# Fitting a small helical binder to a PDDEXK-like domain

The surface this binder covers is a patchwork of short helical stretches, loops and a lysine-bearing strand, with charged and polar groups surrounding a few greasy ones. It belongs to a putative exodeoxyribonuclease 8 PDDEXK-like domain-containing protein.

Target: MDLPVVTPENYYSPEMNMAYMGSTQFKAFEKCEAAALAELRGEYTPPTSQAFLVGGYIDAWFSGELPLYQAQHPEIFKRDGTLKAEYVKATEIVARLQADELYSMLMSGKKQVIRTGVIADVPFKVKIDSLLDTNTCNVIANRWPHTAAALGFCDGAIVDQKIMRDTAEVWSEEDHCRLPFVEAYGYDLQGAIYQAIEGHFLPFILAVGTKEDAPDLAALYINDDDLAAKLAEVEDRAPRYQAIKEGKVEPRRCEHCAYCRATKRLTAILDYREMNYLAE

Starting binder, 66 residues: DEELLALLDEMERILGPYMEPYQKQNLQNLRQWVRRGLDPQDIMQLMISLVDQVIEDAEARKAAQQ

Co-folded model of the target and the binder:
């Protein structure tokens, strides 16, 4: 294969995002193929959420790289040199998460582990927040024996940190119901991709912290049957998205996202009853 | 606890020049867990994990230079 080598420095570069499918990129194609392709080509940039910036700060803390993060992100400081309020809050969240023995042990694995591979002949890349080895998994299973049925004595585990507003169920317009946040945000899809590309189908665990006034936390796993079902969906759909990236297939427009609205071109005067109403 | 903390100090002395930032954080977590009274056998397992992390990353850096 004539694919470029992914490094920590180039992981998020346009070149690597074109050469490899990412889990966030895959989910973007699921939502709107046209918007996803435009973003990939640099023609569309979704707004960055406050949650994303705070998550990066907390990730840097657990990686021991907070001084570097602070140097790279001077915008987190007020003019007087103190942290802006949202990052003072991030420090409080970290203190809560680090105080929990299981949470901090889940986050003690090898950091930011890059793996590449293929799913249905489509190249993928993943970046694992915390990759646990057999020794750490044995300690967790020994100390919290009620997790042993979920993990067993496994040869490792994939841990992904999520810093969220809260853990409430999320309304799904597509499914017309409330879903657990794992399903609504596609963390099961992410887990399926990560398991397959890491290559050993290790357990996938979410280490969750919240930005609530009293920060909450959770350690959650997604069982292998649910991940296998999601992997089958990735296998079914990834070839189409790859063909779109290669310019072989025209992307579909969802017609209701911010990108589609911004790029819509009127081609007809319609009877008002012909408007496409999503709730219909 | 004193013996385990002394072992962690010696590990830092020998391996510290080769540790990545996250490995140094893992060493601090280990010290905290010793002070919190985690079972010594579990501490030894976590120490092995840390040593493996340092060695594996150092070997990866050496291979990338070639």
């Amino acid at each position: 294969m004539d694919l470029p080598v992914v490094t920590p420095e180039n992981y998020y570069s346009p070149e690597m995002n074109m050469a490899y499918m990412g889990s966030t990129q895959f989910k973007a194609f699921e939502k709107c193929e046209a918007a996803a392709l435009a973003e990939l080509r640099g023609e569309y940039t979704p707004p960055t959420s406050q949650a994303f910036l705070v998550g990066g700060y907390i990730d840097a803390w657990f990686s021991g790289e907070l001084p570097l993060y602070q140097a790279q992100h001077p915008e987190i400081f007020k003019r007087d040199g103190t942290l802006k309020a949202e990052y003072v809050k991030a420090t409080e969240i970290v203190a809560r998460l680090q105080a929990d023995e299981l949470y901090s042990m889940l986050m003690s694995g090898k950091k930011q582990v890059i793996r590449t591979g293929v799913i249905a002949d489509v190249p993928f890349k993943v970046k694992i927040d915390s990759l646990l080895d057999t020794n750490t998994c044995n300690v967790i299973a020994n100390r919290w024996p009620h997790t042993a049925a979920a993990l067993g004595f496994c040869d490792g585990a994939i841990v992904d940190q999520k810093i969220m507003r809260d853990t409430a169920e999320v309304w799904s317009e597509e499914d017309h119901c409330r879903l657990p946040f794992v399903e609504a945000y596609g963390y099961d899809l992410q887990g399926a991709i990560y398991q397959a590309i890491e290559g050993h189908f290790l357990p996938f665990i979410l280490a969750v912290g919240t930005k609530e006034d009293a920060p909450d936390l959770a350690a959650l796993y997604i069982n292998d049957d649910d991940l296998a079902a999601k992997l089958a969906e990735v296998e079914d759909r990834a070839p189409r998205y790859q063909a779109i990236k290669e310019g072989k297939v025209e992307p579909r427009r969802c017609e209701h996202c911010a990108y589609c609205r911004a790029t819509k071109r009127l081609t007809a005067i319609l009877d008002y009853r012909e408007m496409n109403y999503l709730a219909e | 606890d004193e013996e385990l903390l002394a072992l962690l100090d010696e590990m830092e002395r020998i391996l510290g020049p080769y540790m990545e930032p996250y490995q140094k954080q893992n060493l601090q977590n280990l010290r905290q867990w010793v002070r919190r009274g985690l079972d010594p056998q579990d501490i030894m397992q976590l120490m092995i994990s840390l040593v493996d992390q340092v060695i594996e990353d150092a070997e990866a850096r050496k291979a990338a230079q070639q």

The binder meets the target with its second and third helices and the loop between them. Each design makes changes to the running best, initially the starting binder. Every structure and binding effect here is computed, and none is measured.

## 1. L38I

Binder loop residue L38 rests against target E101 and R143. Does L38I gain or lose affinity?

Prediction: Neither; affinity is about the same, and the change is not kept. Isoleucine reaches the same partners, and binder W33 adds a hydrogen bond to target S104. A similarly sized hydrophobe appears to do the same job.

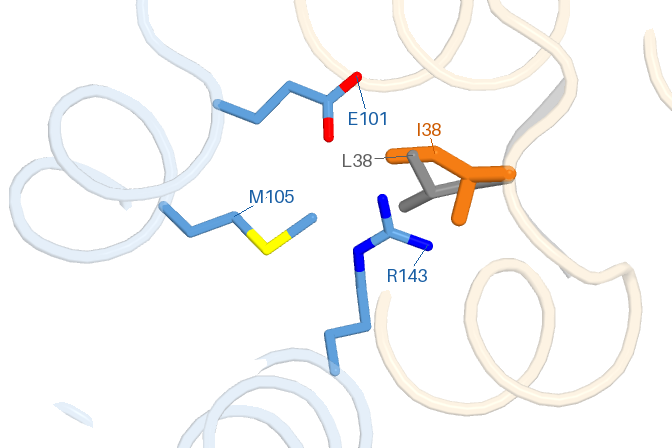
L38I near target E101, M105 and R143, with the old side chain gray, the new one orange and target residues blue. Dashes in these pictures mark polar contacts in a single prediction; the text counts only contacts that most of the models share.

## 2. L38K + L46N + I48V + S49T

Besides L38, this alters helix 3, where L46 sits on target M105, T136 and V139, I48 grazes N135, and S49 hydrogen-bonds to D133 and T136. Does the binder hold on as well?

Prediction: No, far less well, and no reliable pose emerges. A polar asparagine on a greasy patch and a lysine near target R143 are both plausible culprits.

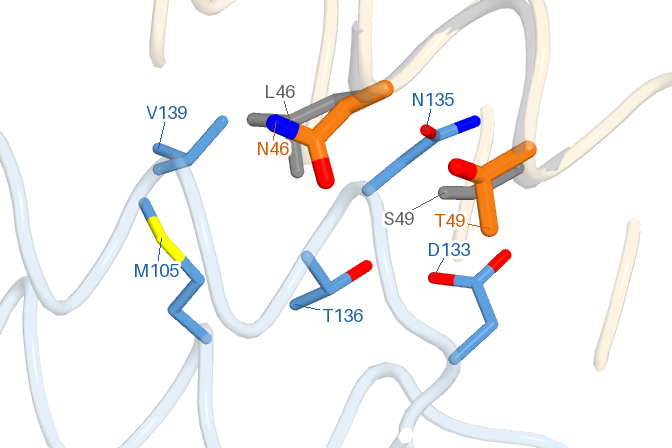
L46N and S49T overlaid on the earlier pose, beside target M105, D133, T136 and V139.

## 3. Y22M + Q25M + N26M + L46V

In helix 2, Y22 touches target S63, K110 and K111, Q25 leans on W61, and N26 hydrogen-bonds to the S108 backbone. Binder L46 covers target M105. How does this design fare?

Prediction: Far worse, with no dependable placement. Methionine cannot replace asparagine's hydrogen bond and valine has less reach than leucine, though neither effect is isolated.

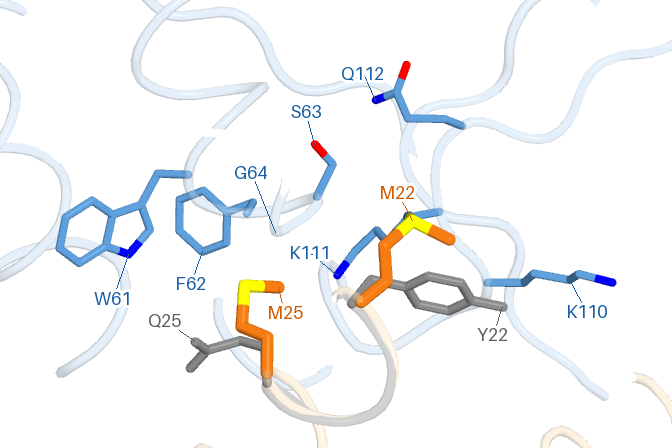
Y22M and Q25M near target W61, S63, K110 and K111.

## 4. N26L

Binder N26 both packs against target S108 and bonds to its backbone. Which way does N26L move binding?

Prediction: Downward. Leucine keeps the packing but cannot make the bond. Binder Y22 also loses its backbone bond to target S63 and its contact with K110, while binder P21 leaves target E65. The amide probably helps position this end of helix 2.

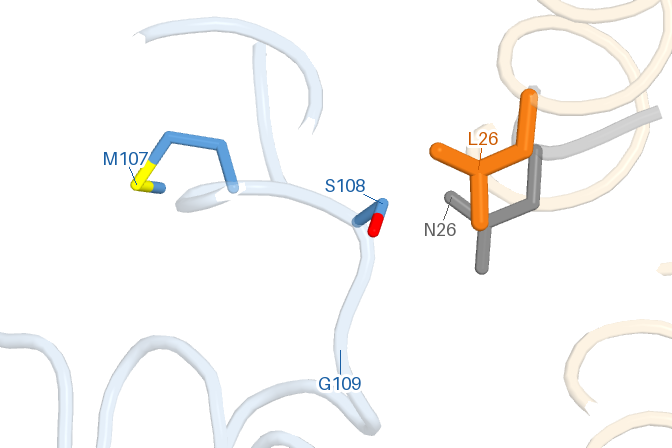
N26L beside target M107, S108 and G109.

## 5. Q45F

Q45, in binder helix 3, lies against target V139. Is affinity gained or lost with Q45F?

Prediction: Neither, so the running best stands. The ring touches target N135 as well as V139, but the added surface apparently buys little.

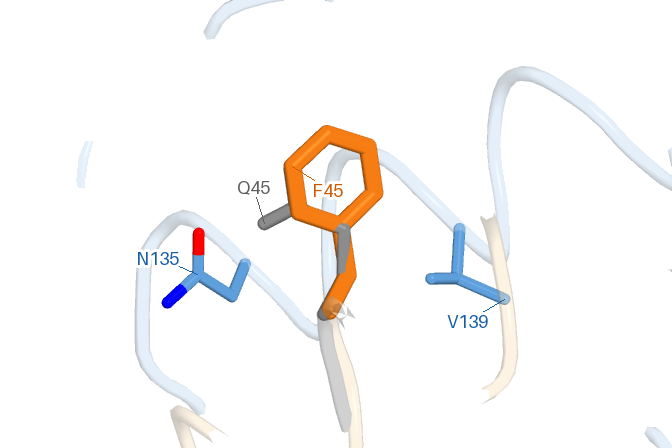
Q45F with target N135 and V139.

## 6. P21D + W33F + D42A + Q53E

Binder P21 touches target G64 and E65, W33 covers S104 and M105, D42 meets V139, and Q53 bonds to the S108 backbone. Does this design hold on as well?

Prediction: No, it is much weaker and cannot be placed with confidence. Phenylalanine offers less surface than tryptophan, and glutamate lacks glutamine's hydrogen-bond donor. Either could contribute.

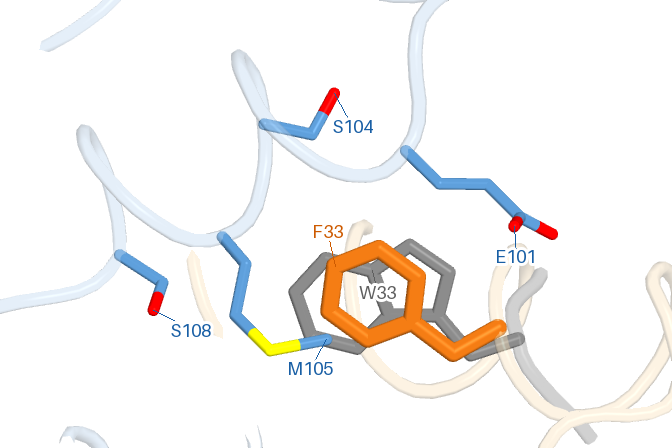
W33F near target E101, S104, M105 and S108.

## 7. Y22N + I48V + D52E + E56V

Binder Y22 spans target S63, K110 and K111, and I48 brushes N135. D52 sits near the like-charged target D133, while E56 forms a salt bridge with K110. How does this combination fare?

Prediction: Far worse. Position 22 loses target K110, the salt bridge goes, and E52 still faces an acid. Binder S49 and Q53 also lose their bonds to target T136 and S108. Loosening both helices around target K110 may explain the drop.

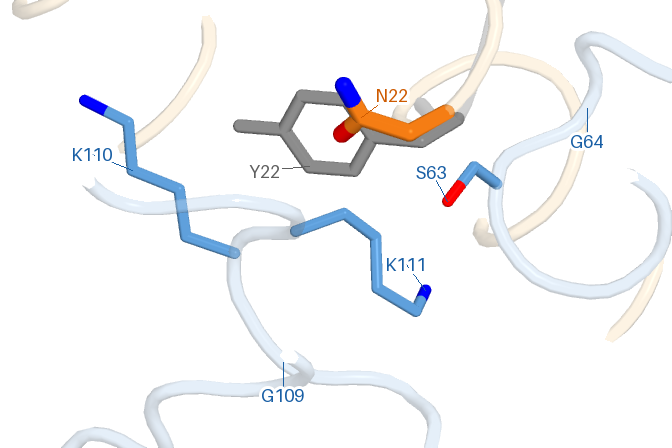
Y22N among target S63, G64, K110 and K111.

## 8. N26S + L38V + D52F + Q53S

Binder N26 and Q53 both bond to the target's S108 backbone, L38 meets E101 and R143, and D52 neighbors D133. In which direction does binding go?

Prediction: Sharply downward. S26 keeps its bond, but V38 only skims the target, and F52 and S53 make no lasting contact. Binder S49 loses its bond to target T136, and E56 its bridge to K110. The shorter side chains probably give up too much, even though binder D42 now pairs with target R143 and W33 bonds to S104.

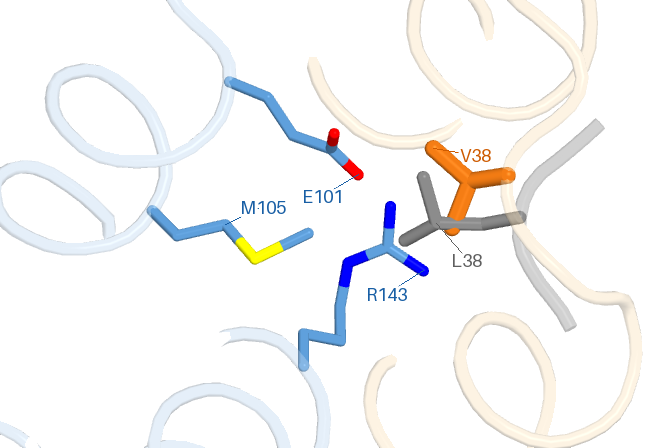
L38V near target E101, M105 and R143.

## 9. Y22L + Q25E + Q32E + I48D

Binder Y22 and Q25 lie against the target's S63 and W61 region, while Q32 and I48 only graze Q98 and N135. Does affinity rise or fall?

Prediction: It falls steeply. L22 loses target K110 and the backbone bond to S63, and neither new glutamate holds a contact. Binder P21 and N29 let go too, suggesting that helix 2 is less well seated.

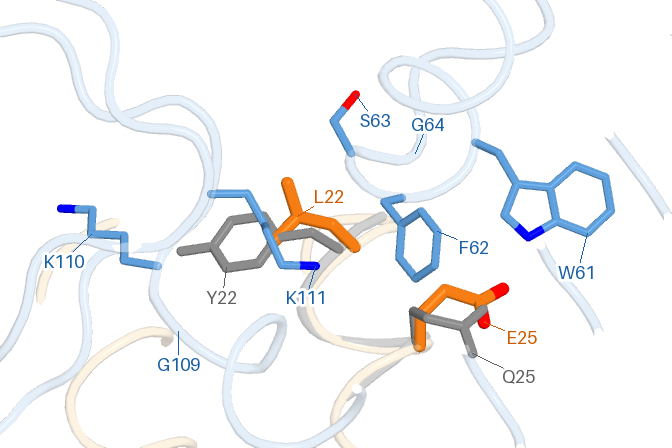
Y22L and Q25E near target W61, S63, K110 and K111.

## 10. P21E + Q25R + N29L + P40A

Binder P21 touches target G64 and E65, Q25 touches W61, and N29 bonds to Q98. P40 has no regular partner. Does the binder hold on as well?

Prediction: Yes, about as well, and the running best stays. R25 adds a bond to the target's W61 backbone, L29 trades Q98 for packing on S104, and E21 keeps G64. Binder Y22 loses its bond to target S63. Gains and losses may roughly cancel.

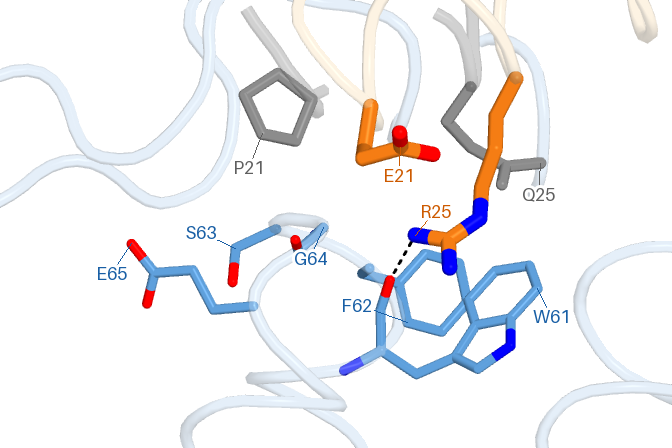
Q25R and P21E beside target W61, G64 and E65.

## 11. L38M

Binder L38 still rests on target E101 and R143. How does a methionine fare there?

Prediction: Better, and L38M joins the running best. M38 packs only against target R143, and binder Q25 slips off target W61, so the contacts do not explain the gain. A flexible, unbranched chain may fit the arginine's stem more comfortably.

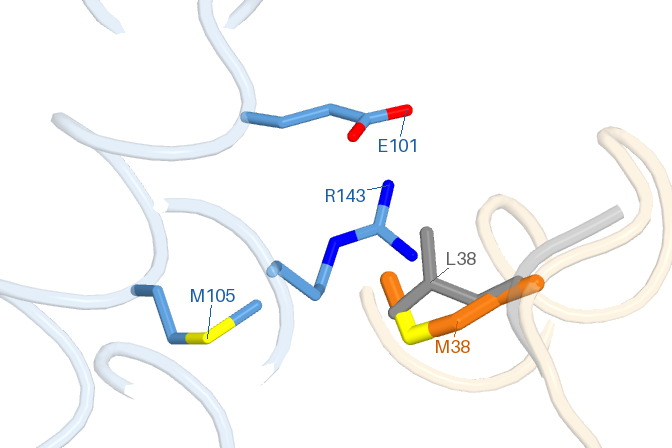
L38M near target E101, M105 and R143.

## 12. Y22E + W33R + M38L + D42L

Binder Y22 lies on target S63, K110 and K111, and W33 on E101, S104 and M105. Binder M38 meets target R143, and D42 meets V139. Which way does binding shift?

Prediction: Far downward, with no trustworthy pose. Replacing both aromatics with charged residues probably costs more than restoring leucine at 38.

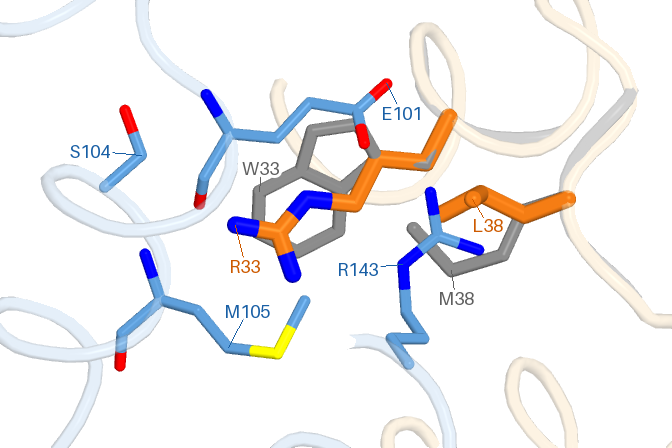
W33R and M38L overlaid on the earlier pose, near target E101, S104, M105 and R143.

## 13. D1S + P21E + E59R + A60E

Binder P21 touches target G64, while D1 at the tip and E59 and A60 in helix 3 have no stable contacts. Is affinity gained or lost?

Prediction: Gained, and all four changes carry forward. E60 forms a salt bridge with target K110, E21 keeps G64, and S1 and R59 remain free. Binder Q25 regains target W61 as Y22 leaves S63. The new bridge is a plausible cause, but it is not tested alone.

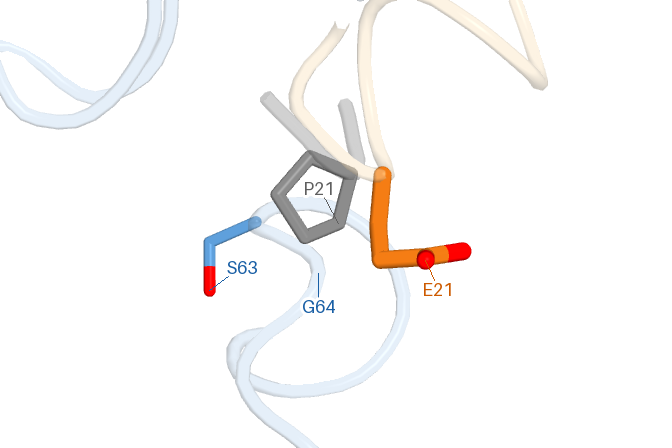
P21E beside target S63 and G64.

## 14. N29R + M38I + I48M + E56A

Binder M38 packs against target R143. The others touch only lightly: N29 at target Q98 and S104, I48 at N135, and E56 at K110. Does this design hold on as well?

Prediction: No, less well. Binder R29 bonds to target Q98, Q25 bonds to W61, and I38 keeps R143, but binder W33 loses target E101. Giving up methionine may matter, as may removing an acid near target K110.

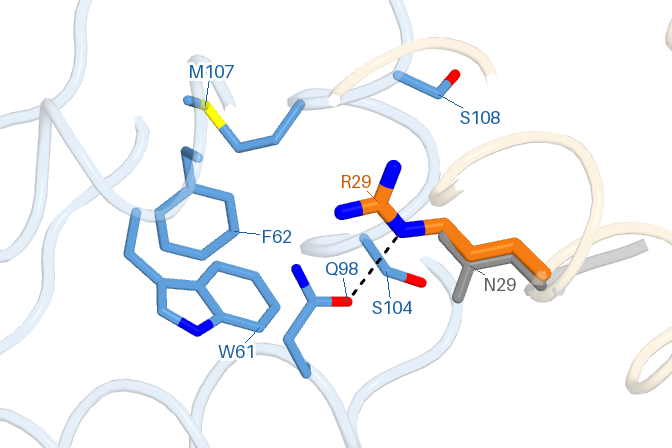
N29R near target W61, Q98, S104 and S108.

## 15. Q28E

Q28, in binder helix 2, has no persistent target contact. How does Q28E fare?

Prediction: About equally, and it is not kept. Glutamate finds no partner either, which probably explains the lack of effect.

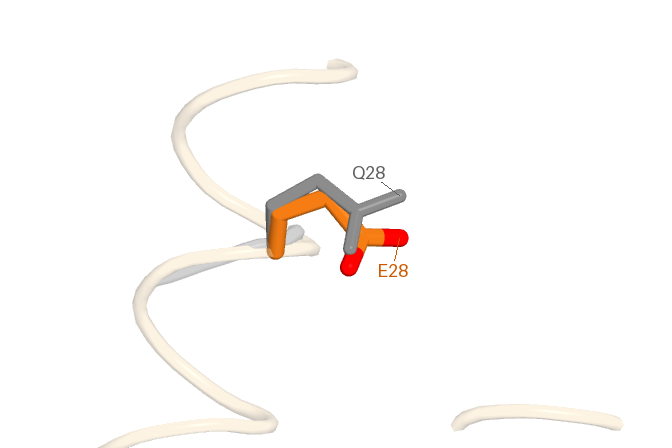
Q28E, with no target residue close enough to draw.

## What this target wants

The best overall is design 13, carrying D1S + P21E + L38M + E59R + A60E. It is predicted to bind better than the start, with a confidently modelled interface.

Final binder: SEELLALLDEMERILGPYMEEYQKQNLQNLRQWVRRGMDPQDIMQLMISLVDQVIEDARERKAAQQ

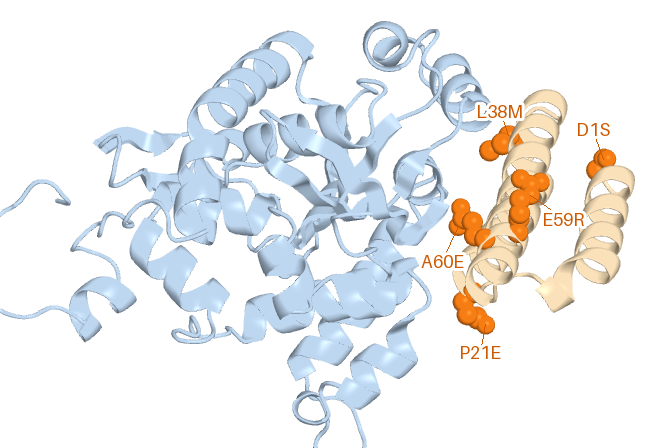
The final complex, with the target pale blue, the binder pale orange and changed side chains as orange spheres.

The predictions favor keeping binder Y22 against target K110 and K111, and bulky hydrophobes W33 and L46 over target M105. Every design replacing one of these does far worse, though always alongside other changes. At binder position 38, beside target R143, methionine is the preferred side chain.

They also favor polar partners: binder N26 and Q53 for the target's S108 backbone, S49 for D133 and T136, and acidic D57 and E60 for K110. The single change at 26 makes the clearest case for such a hydrogen bond.

Binder positions 28 and 45 tolerate the substitutions tried. The predictions argue against swapping the hydrogen-bonding side chains for greasy ones, and against shrinking the main hydrophobes or making them polar.